# Mutations in a minibinder against a nuclear transport factor 2 family protein

## Starting design

The starting design was a helical, 64-residue minibinder modelled against a nuclear transport factor 2 family protein from a Thermoplasmatota archaeon. No assay was performed, and all structures and effects on binding are computational predictions.

Target sequence: MQHTTKSETVLMAFERYIDAFNNCDLEEIKRQLNVDVEIQFNGAIASQGRDTIIPDYDSDFKIGKQVEVTRGPVIQDNGETVDVDVTLVATTPGIEVVQLDVVYKYDVSSMTQVRHIIDNVKKLSS

Starting binder: MERLRRLAERLHAVKDRLSGDENAWFVIVKVYHRAMAVLVEPDEAGVRERTREVEAALARYESR

The two are predicted to dock like this:
């Protein structure tokens, strides 16, 4: 039996997170989010707290938002966290298509996302 | 509900116009998506709350 590395464990969790998003699995999203998760946008804190951001996932599910990883995931072990660096294309049918860069910072001890660092947002269509 | 749809359309135009102001855009897109979400499965309280949020966003950003 092969031991799974810290980076491999986080990659598997991230893949579950993306699958959960695209399958409207709010319970898996809740499990992946640290209670104190922080959303940063262009270097500033945009939101704080799992309870604050969960309604936005529910809204995204209702409008049919889907995400695709188009770059990475690039995994980096920073000691205290393992980071998942991606470019996403988020498609909201009939509304818009947006490209964004996100770093998902995982706390390995709890296997939860503690920070989303979002930047380089680009509208691809609307 | 028809009122919320019309307000959301105005907000969508503001969102597109302000796309160069990424911080404003990020706030506006969230309000817009929440409004569109409630229109998928409307309820009286949800429509009222989203309408209030859209009105506030329009007040804040429409004149920029």
């Amino acid at each position: 039996m092969q031991h799974t590395t810290k980076s491999e464990t986080v990659l598997m969790a991230f893949e579950r997170y993306i699958d959960a998003f695209n399958n409207c699995d709010l319970e898996e999203i809740k499990r992946q989010l640290n209670v104190d998760v922080e959303i940063q946008f262009n270097g500033a804190i945009a939101s704080q707290g799992r309870d604050t951001i969960i309604p936005d996932y529910d809204s995204d599910f209702k409008i049919g938002k889907q995400v695709e990883v188009t770059r990475g995931p690039v995994i980096q072990d920073n000691g205290e966290t393992v980071d998942v660096d991606v470019t996403l294309v988020a498609t909201t049918p009939g509304i818009e298509v947006v490209q964004l860069d996100v770093v998902y910072k995982y706390d390995v001890s709890s296997m939860t996302q503690v920070r989303h660092i979002i930047d380089n947002v680009k509208k691809l269509s609307s | 509900m028809e009122r919320l749809r019309r307000l959301a359309e105005r907000l969508h135009a503001v969102k597109d116009r302000l796309s160069g102001d990424e911080n404003a855009w990020f706030v506006i897109v969230k309000v817009y998506h929440r409004a569109m979400a409630v229109l998928v499965e409307p309820d009286e309280a949800g429509v009222r709350e989203r309408t209030r949020e859209v009105e506030a966003a329009l007040a804040r950003y429409e004149s920029r």

The binder rested mainly on its second helix. There, N23, W25 and F26 lay against a largely hydrophobic strand surface formed by target F41, A46, V98, I118 and V121, while Y32 and M36 covered target I95. H33, R34 and A37 faced the target helix running through D56 to I63. From the first helix, K15 and D16 formed salt bridges with target E96 and K123, respectively.

Each design was compared with the best so far, called the working design, which was initially this sequence.

## V40I

With V40I, predicted affinity held. In the second helix, V40 had only grazed target K62, whereas the longer isoleucine packed against target I63. This hydrophobic pairing, accompanied by small contact shifts elsewhere, brought no clear benefit and was not retained.

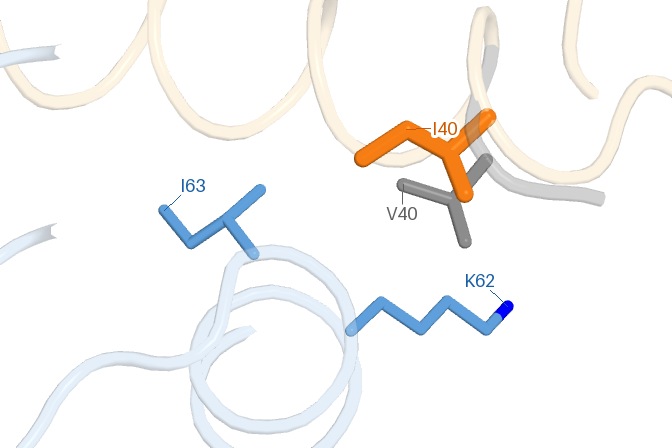
V40I beside target K62 and I63, with the old side chain gray, the new one orange and target residues blue, as in all close-ups. Each close-up shows one of several predicted models, with close polar atoms joined by dashes; a bond that most other predictions lack is treated as absent in the text.

## W25M+F26Y

After W25M+F26Y, the binder showed a predicted loss in affinity relative to the working design. W25 had covered target V98 and V121, but methionine found no stable partner. Y26 kept target F41 and A46 and exchanged I118 for I39. Losing the broad indole ring was a plausible cause, although the mutations were not separated.

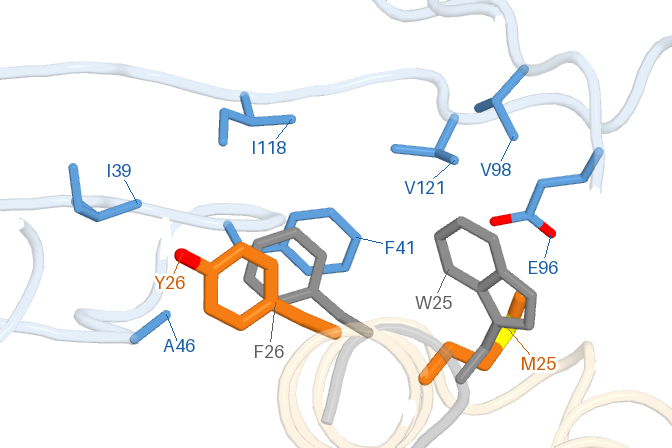
W25M+F26Y with target I39, F41, A46, V98, I118 and V121.

## K15F+R34S

Carrying K15F+R34S, the binder was predicted to be far weaker than the working design, and it could not be placed reliably on the target. K15 and R34 had formed salt bridges with target E96 and D56, respectively. Neither replacement could supply the positive charge, and either loss may have mattered.

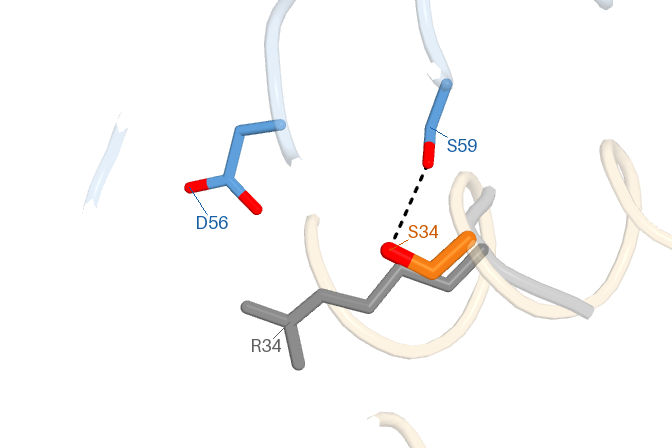
R34S near target D56 and S59.

## E22Y+E41Q

The E22Y+E41Q variant was modelled as less able to bind. Binder loop residue E22 had touched target F41 and hydrogen-bonded to N42, whereas tyrosine lay against both without that bond. Binder position 41, also in a loop, skimmed target K62 before and after. The lost bond or charges may have outweighed a new salt bridge between binder K30 and target D56.

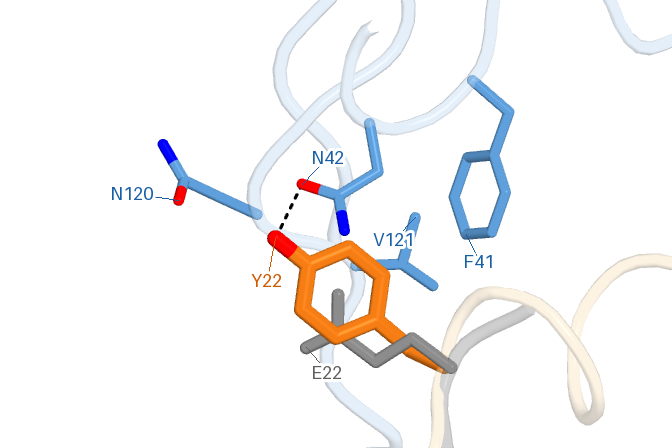
E22Y near target F41, N42, N120 and V121.

## A37D+E41I

When A37D+E41I was evaluated, predicted binding was far weaker than in the working design, with no dependable bound arrangement. A37 had sat against target S59 and K62, where a larger, charged aspartate may have fitted poorly. Binder E41 had been peripheral, but a contribution from its replacement could not be excluded.

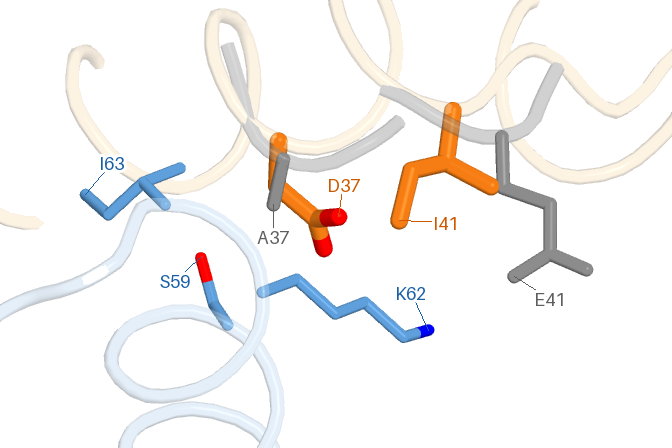
A37D+E41I facing target S59, K62 and I63.

## F26Q

As a result of F26Q, predicted affinity decreased. Phenylalanine had spanned target F41, A46 and I118, while glutamine reached only F41. A flexible, polar amide was probably a poor substitute for an aromatic ring on this hydrophobic patch.

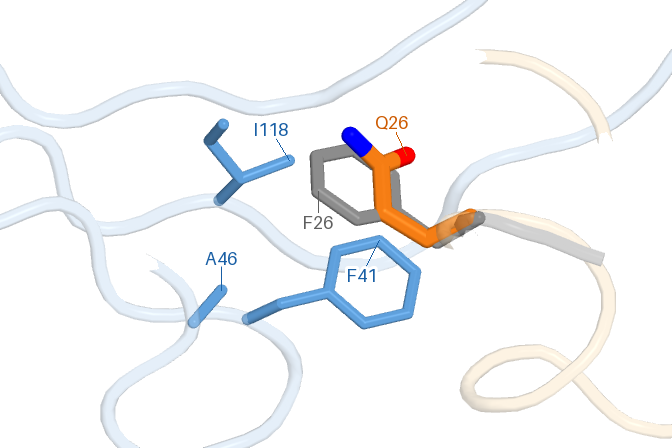
F26Q with target F41, A46 and I118.

## A37F

After A37F, the binder showed a large predicted loss in affinity, and its position on the target became uncertain. Alanine's methyl group had fitted against target S59 and K62. This single mutation suggested that the two helices approached too closely to admit a phenyl ring.

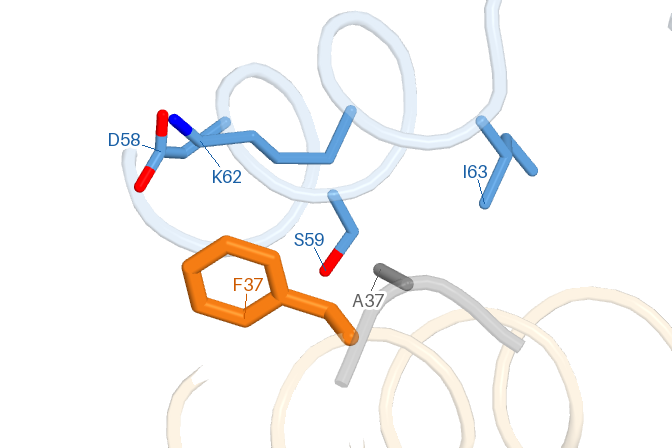
A37F facing target D58, S59, K62 and I63.

## F26Y+T51I

Carrying F26Y+T51I, the binder was predicted to be stronger, and it became the working design. Y26 kept the packing against target F41 and A46 but not I118. Position 51, in the third helix, had no persistent target contact as either residue.

Nearby, binder D16 and L18 gained backbone hydrogen bonds to target K123, and binder D21 gained one to target N42. The D16 salt bridge was lost, as were the packing and hydrogen bond of E22. A better-seated loop might explain the gain, but neither mutation could be credited alone.

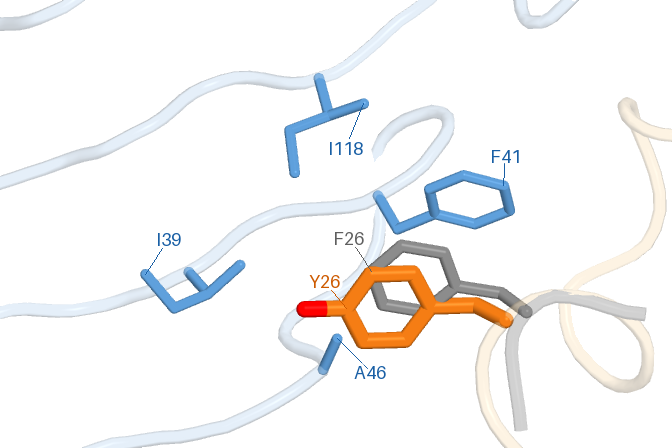
F26Y with target I39, F41, A46 and I118.

## K15V+D21E

The K15V+D21E variant was modelled as far less able to bind than the new working design, and no reliable complex emerged. Valine could not reproduce the K15 salt bridge to target E96. Glutamate preserved the charge at loop position 21 but may have disturbed the backbone hydrogen bond to target N42.

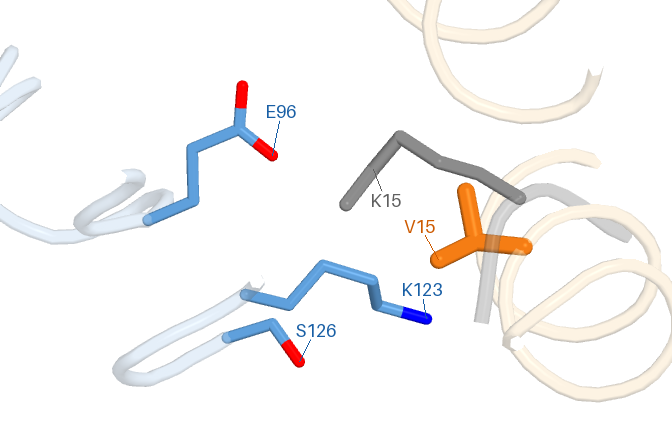
K15V, laid onto the earlier design's pose, near target E96, K123 and S126.

## E22N+Y32V

On evaluation of E22N+Y32V, predicted binding was much weaker, and the binder's placement was unresolved. E22 had by then only brushed target F41 and N42, whereas Y32 had packed against target I95. Shrinking that ring to valine was the likelier cause, though it was not tested alone.

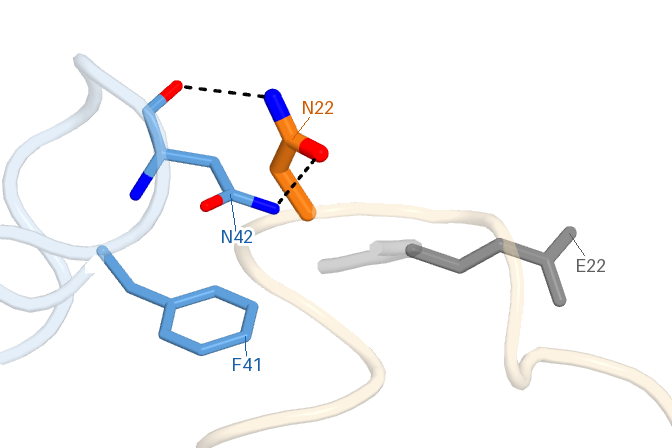
E22N near target F41 and N42.

## E22M+A37E

As a result of E22M+A37E, predicted affinity fell sharply, leaving no trustworthy bound model. Methionine replaced a marginal loop contact, while glutamate added length and charge where alanine had met target S59 and K62. Crowding at position 37 would fit the earlier results, even with a lysine nearby to complement the charge.

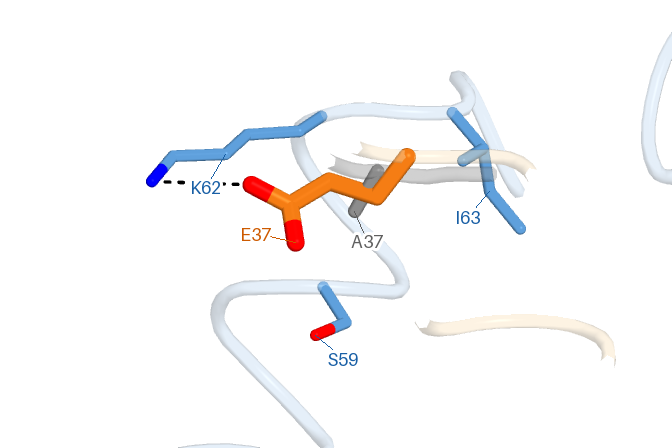
A37E facing target S59, K62 and I63.

## E22T+V29S

After E22T+V29S, the binder showed a predicted gain in affinity, and both mutations entered the working design. T22 touched target F41 and N42 as lightly as glutamate had. In the second helix, V29 had grazed target E96, and serine made no steady contact. These contacts did not explain the improvement.

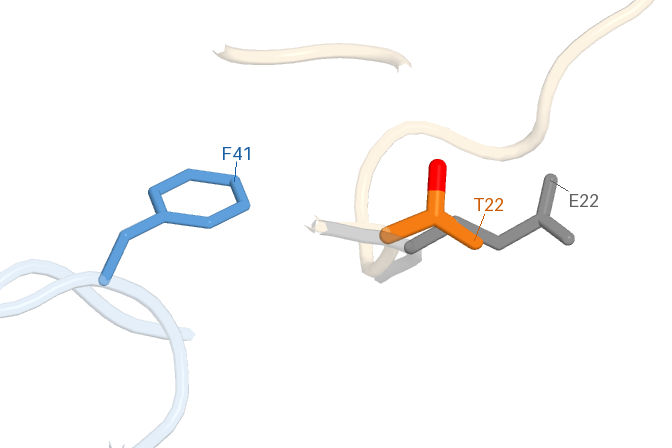
E22T beside target F41.

## K30Y

Carrying K30Y, the binder was predicted to be far weaker than the working design. K30, in the second helix, had lain close to the like-charged target K65. Tyrosine removed that apparent repulsion and packed against target D56, so the contacts alone did not account for the loss. Its large ring may have suited this charged surface poorly.

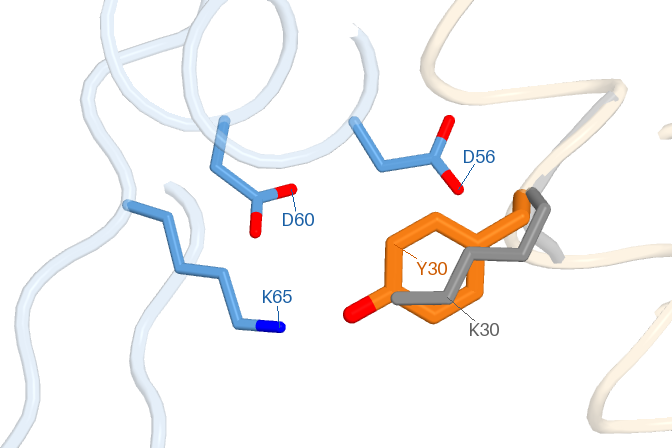
K30Y near target D56, D60 and K65.

## L18F+R34V

The L18F+R34V variant was modelled as much less able to bind, with no convincing placement on the target. Loop residue L18 had bonded to target K123 through the backbone, which phenylalanine could in principle also do. Valine, however, could not replace the R34 salt bridge to target D56, making it the more plausible cause.

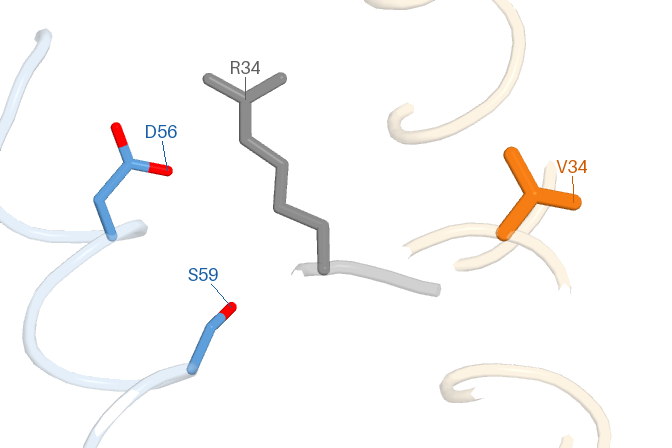
R34V, laid onto the earlier design's pose, near target D56 and S59.

## L18T+K30H

When L18T+K30H was evaluated, predicted binding was about as strong as in the working design, which was kept. T18 preserved the backbone hydrogen bond to target K123. H30 left the like-charge pairing and packed against target D56, as tyrosine had, but its smaller ring was perhaps easier to accommodate. Binder W25 and Y26 added packing against target K123 and I39, respectively, without net benefit.

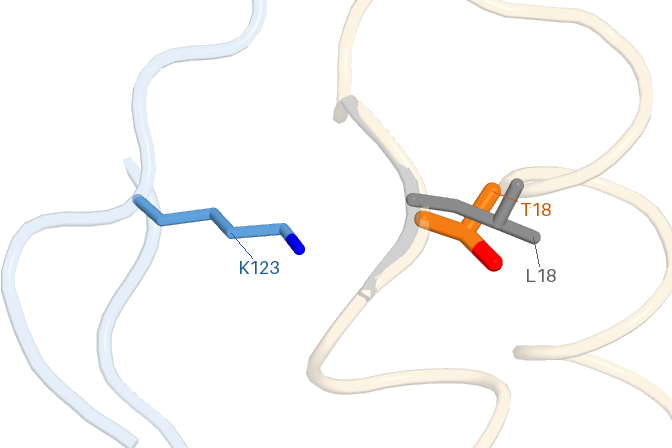
L18T beside target K123.

## L18M+A37F

As a result of L18M+A37F, predicted affinity decreased greatly, and the bound arrangement was again uncertain. Methionine replaced a residue that bonded to target K123 through the backbone, while phenylalanine replaced the alanine against target S59 and K62. A37F alone had behaved similarly and was probably sufficient to explain the result.

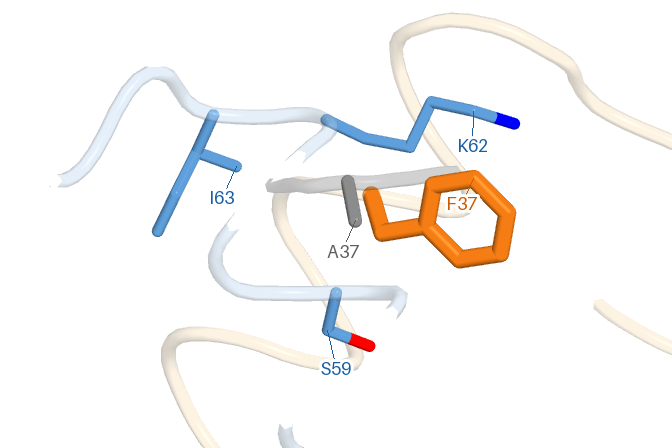
A37F facing target S59, K62 and I63.

## Y26F

After Y26F, the binder showed predicted parity with the working design, so tyrosine stayed. Phenylalanine kept target F41 and A46 and regained I118. The hydroxyl therefore seemed dispensable in this background, which cautioned against attributing the earlier F26Y+T51I gain to tyrosine.

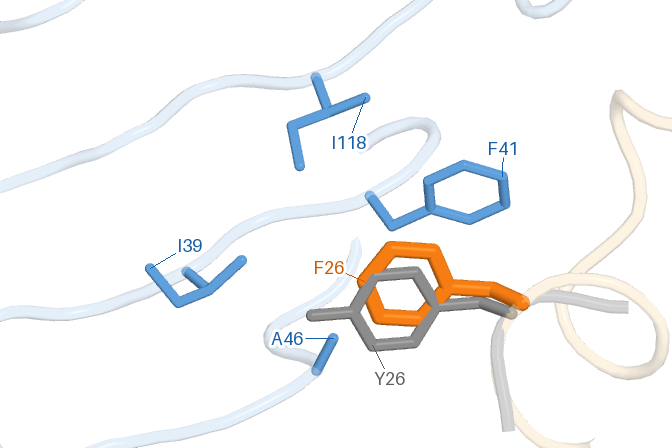
Y26F with target I39, F41, A46 and I118.

## K15Y+Y26R

Carrying K15Y+Y26R, the binder was predicted to be weaker than the working design. Y15 traded the salt bridge to target E96 for a hydrogen bond, bonded to K123 through the backbone and packed against K123 and S126. R26 still lay against target F41 and A46 but brought charge to a hydrophobic patch. The added contacts apparently did not offset the loss of the salt bridge, the ring at position 26, or both.

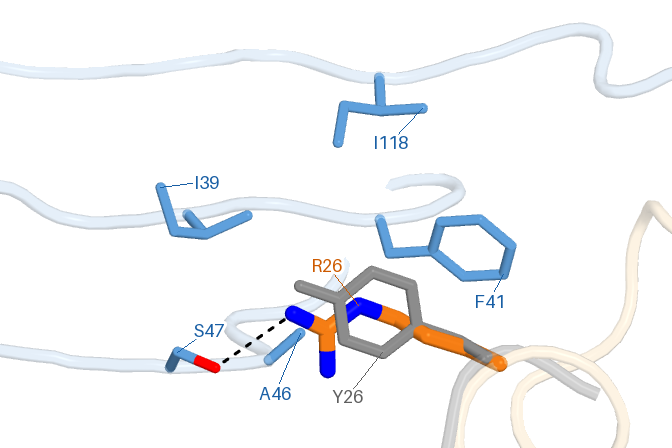
Y26R with target I39, F41, A46, S47 and I118.

## H12F

The H12F variant was modelled as better able to bind and became the working design. In the first helix, H12 had lightly touched target I95, and phenylalanine brushed both I95 and S126. A more hydrophobic ring may have suited this edge of the interface, although such faint contacts left the reason uncertain.

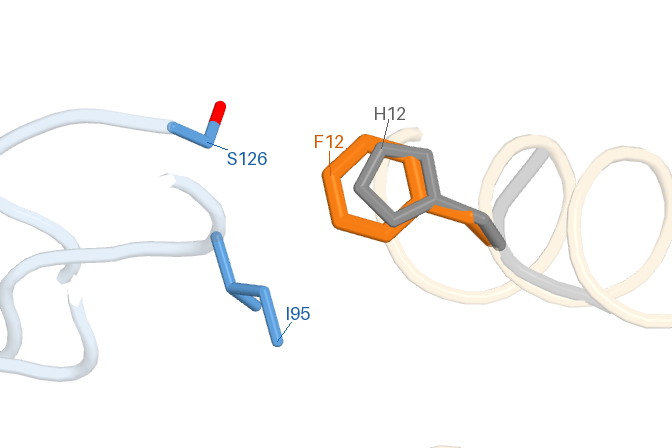
H12F near target I95 and S126.

## Final design

The best design carried H12F+E22T+F26Y+V29S+T51I. It was predicted to bind far better than the starting design, with a confidently modelled interface in which binder D16 also hydrogen-bonded to target S126.

Final binder: MERLRRLAERLFAVKDRLSGDTNAWYVISKVYHRAMAVLVEPDEAGVRERIREVEAALARYESR

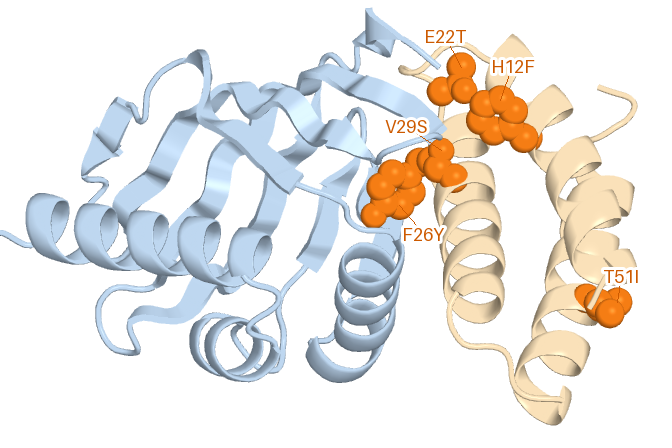
The final complex, with the target pale blue, the binder pale orange and side chains that differ from the start shown as orange spheres.

## What the target favored

The predictions favored an aromatic ring at binder position 26 over target F41 and A46, with phenylalanine and tyrosine about equally suitable. They also favored keeping W25 on target V98 and V121, Y32 on I95, and the positive charges of K15 and R34 opposite E96 and D56, although these residues were changed only in paired mutations. Binder H33, which met target I63 and E96, and M36, on target I95, persisted but were never varied.

Alanine was preferred at binder position 37, against target S59 and K62. Backbone hydrogen bonds from the binder's 16–21 segment to target K123 and N42 accompanied the improved designs. F12 was favored at the interface edge, as were T22 with S29 and I51 with Y26, for reasons the contacts left unclear.

The predictions argued against bulky or acidic residues at position 37, tyrosine at 30 and glutamine at 26, and against giving up the salt bridges at 15 and 34. Added contacts alone were not a dependable sign of better predicted binding.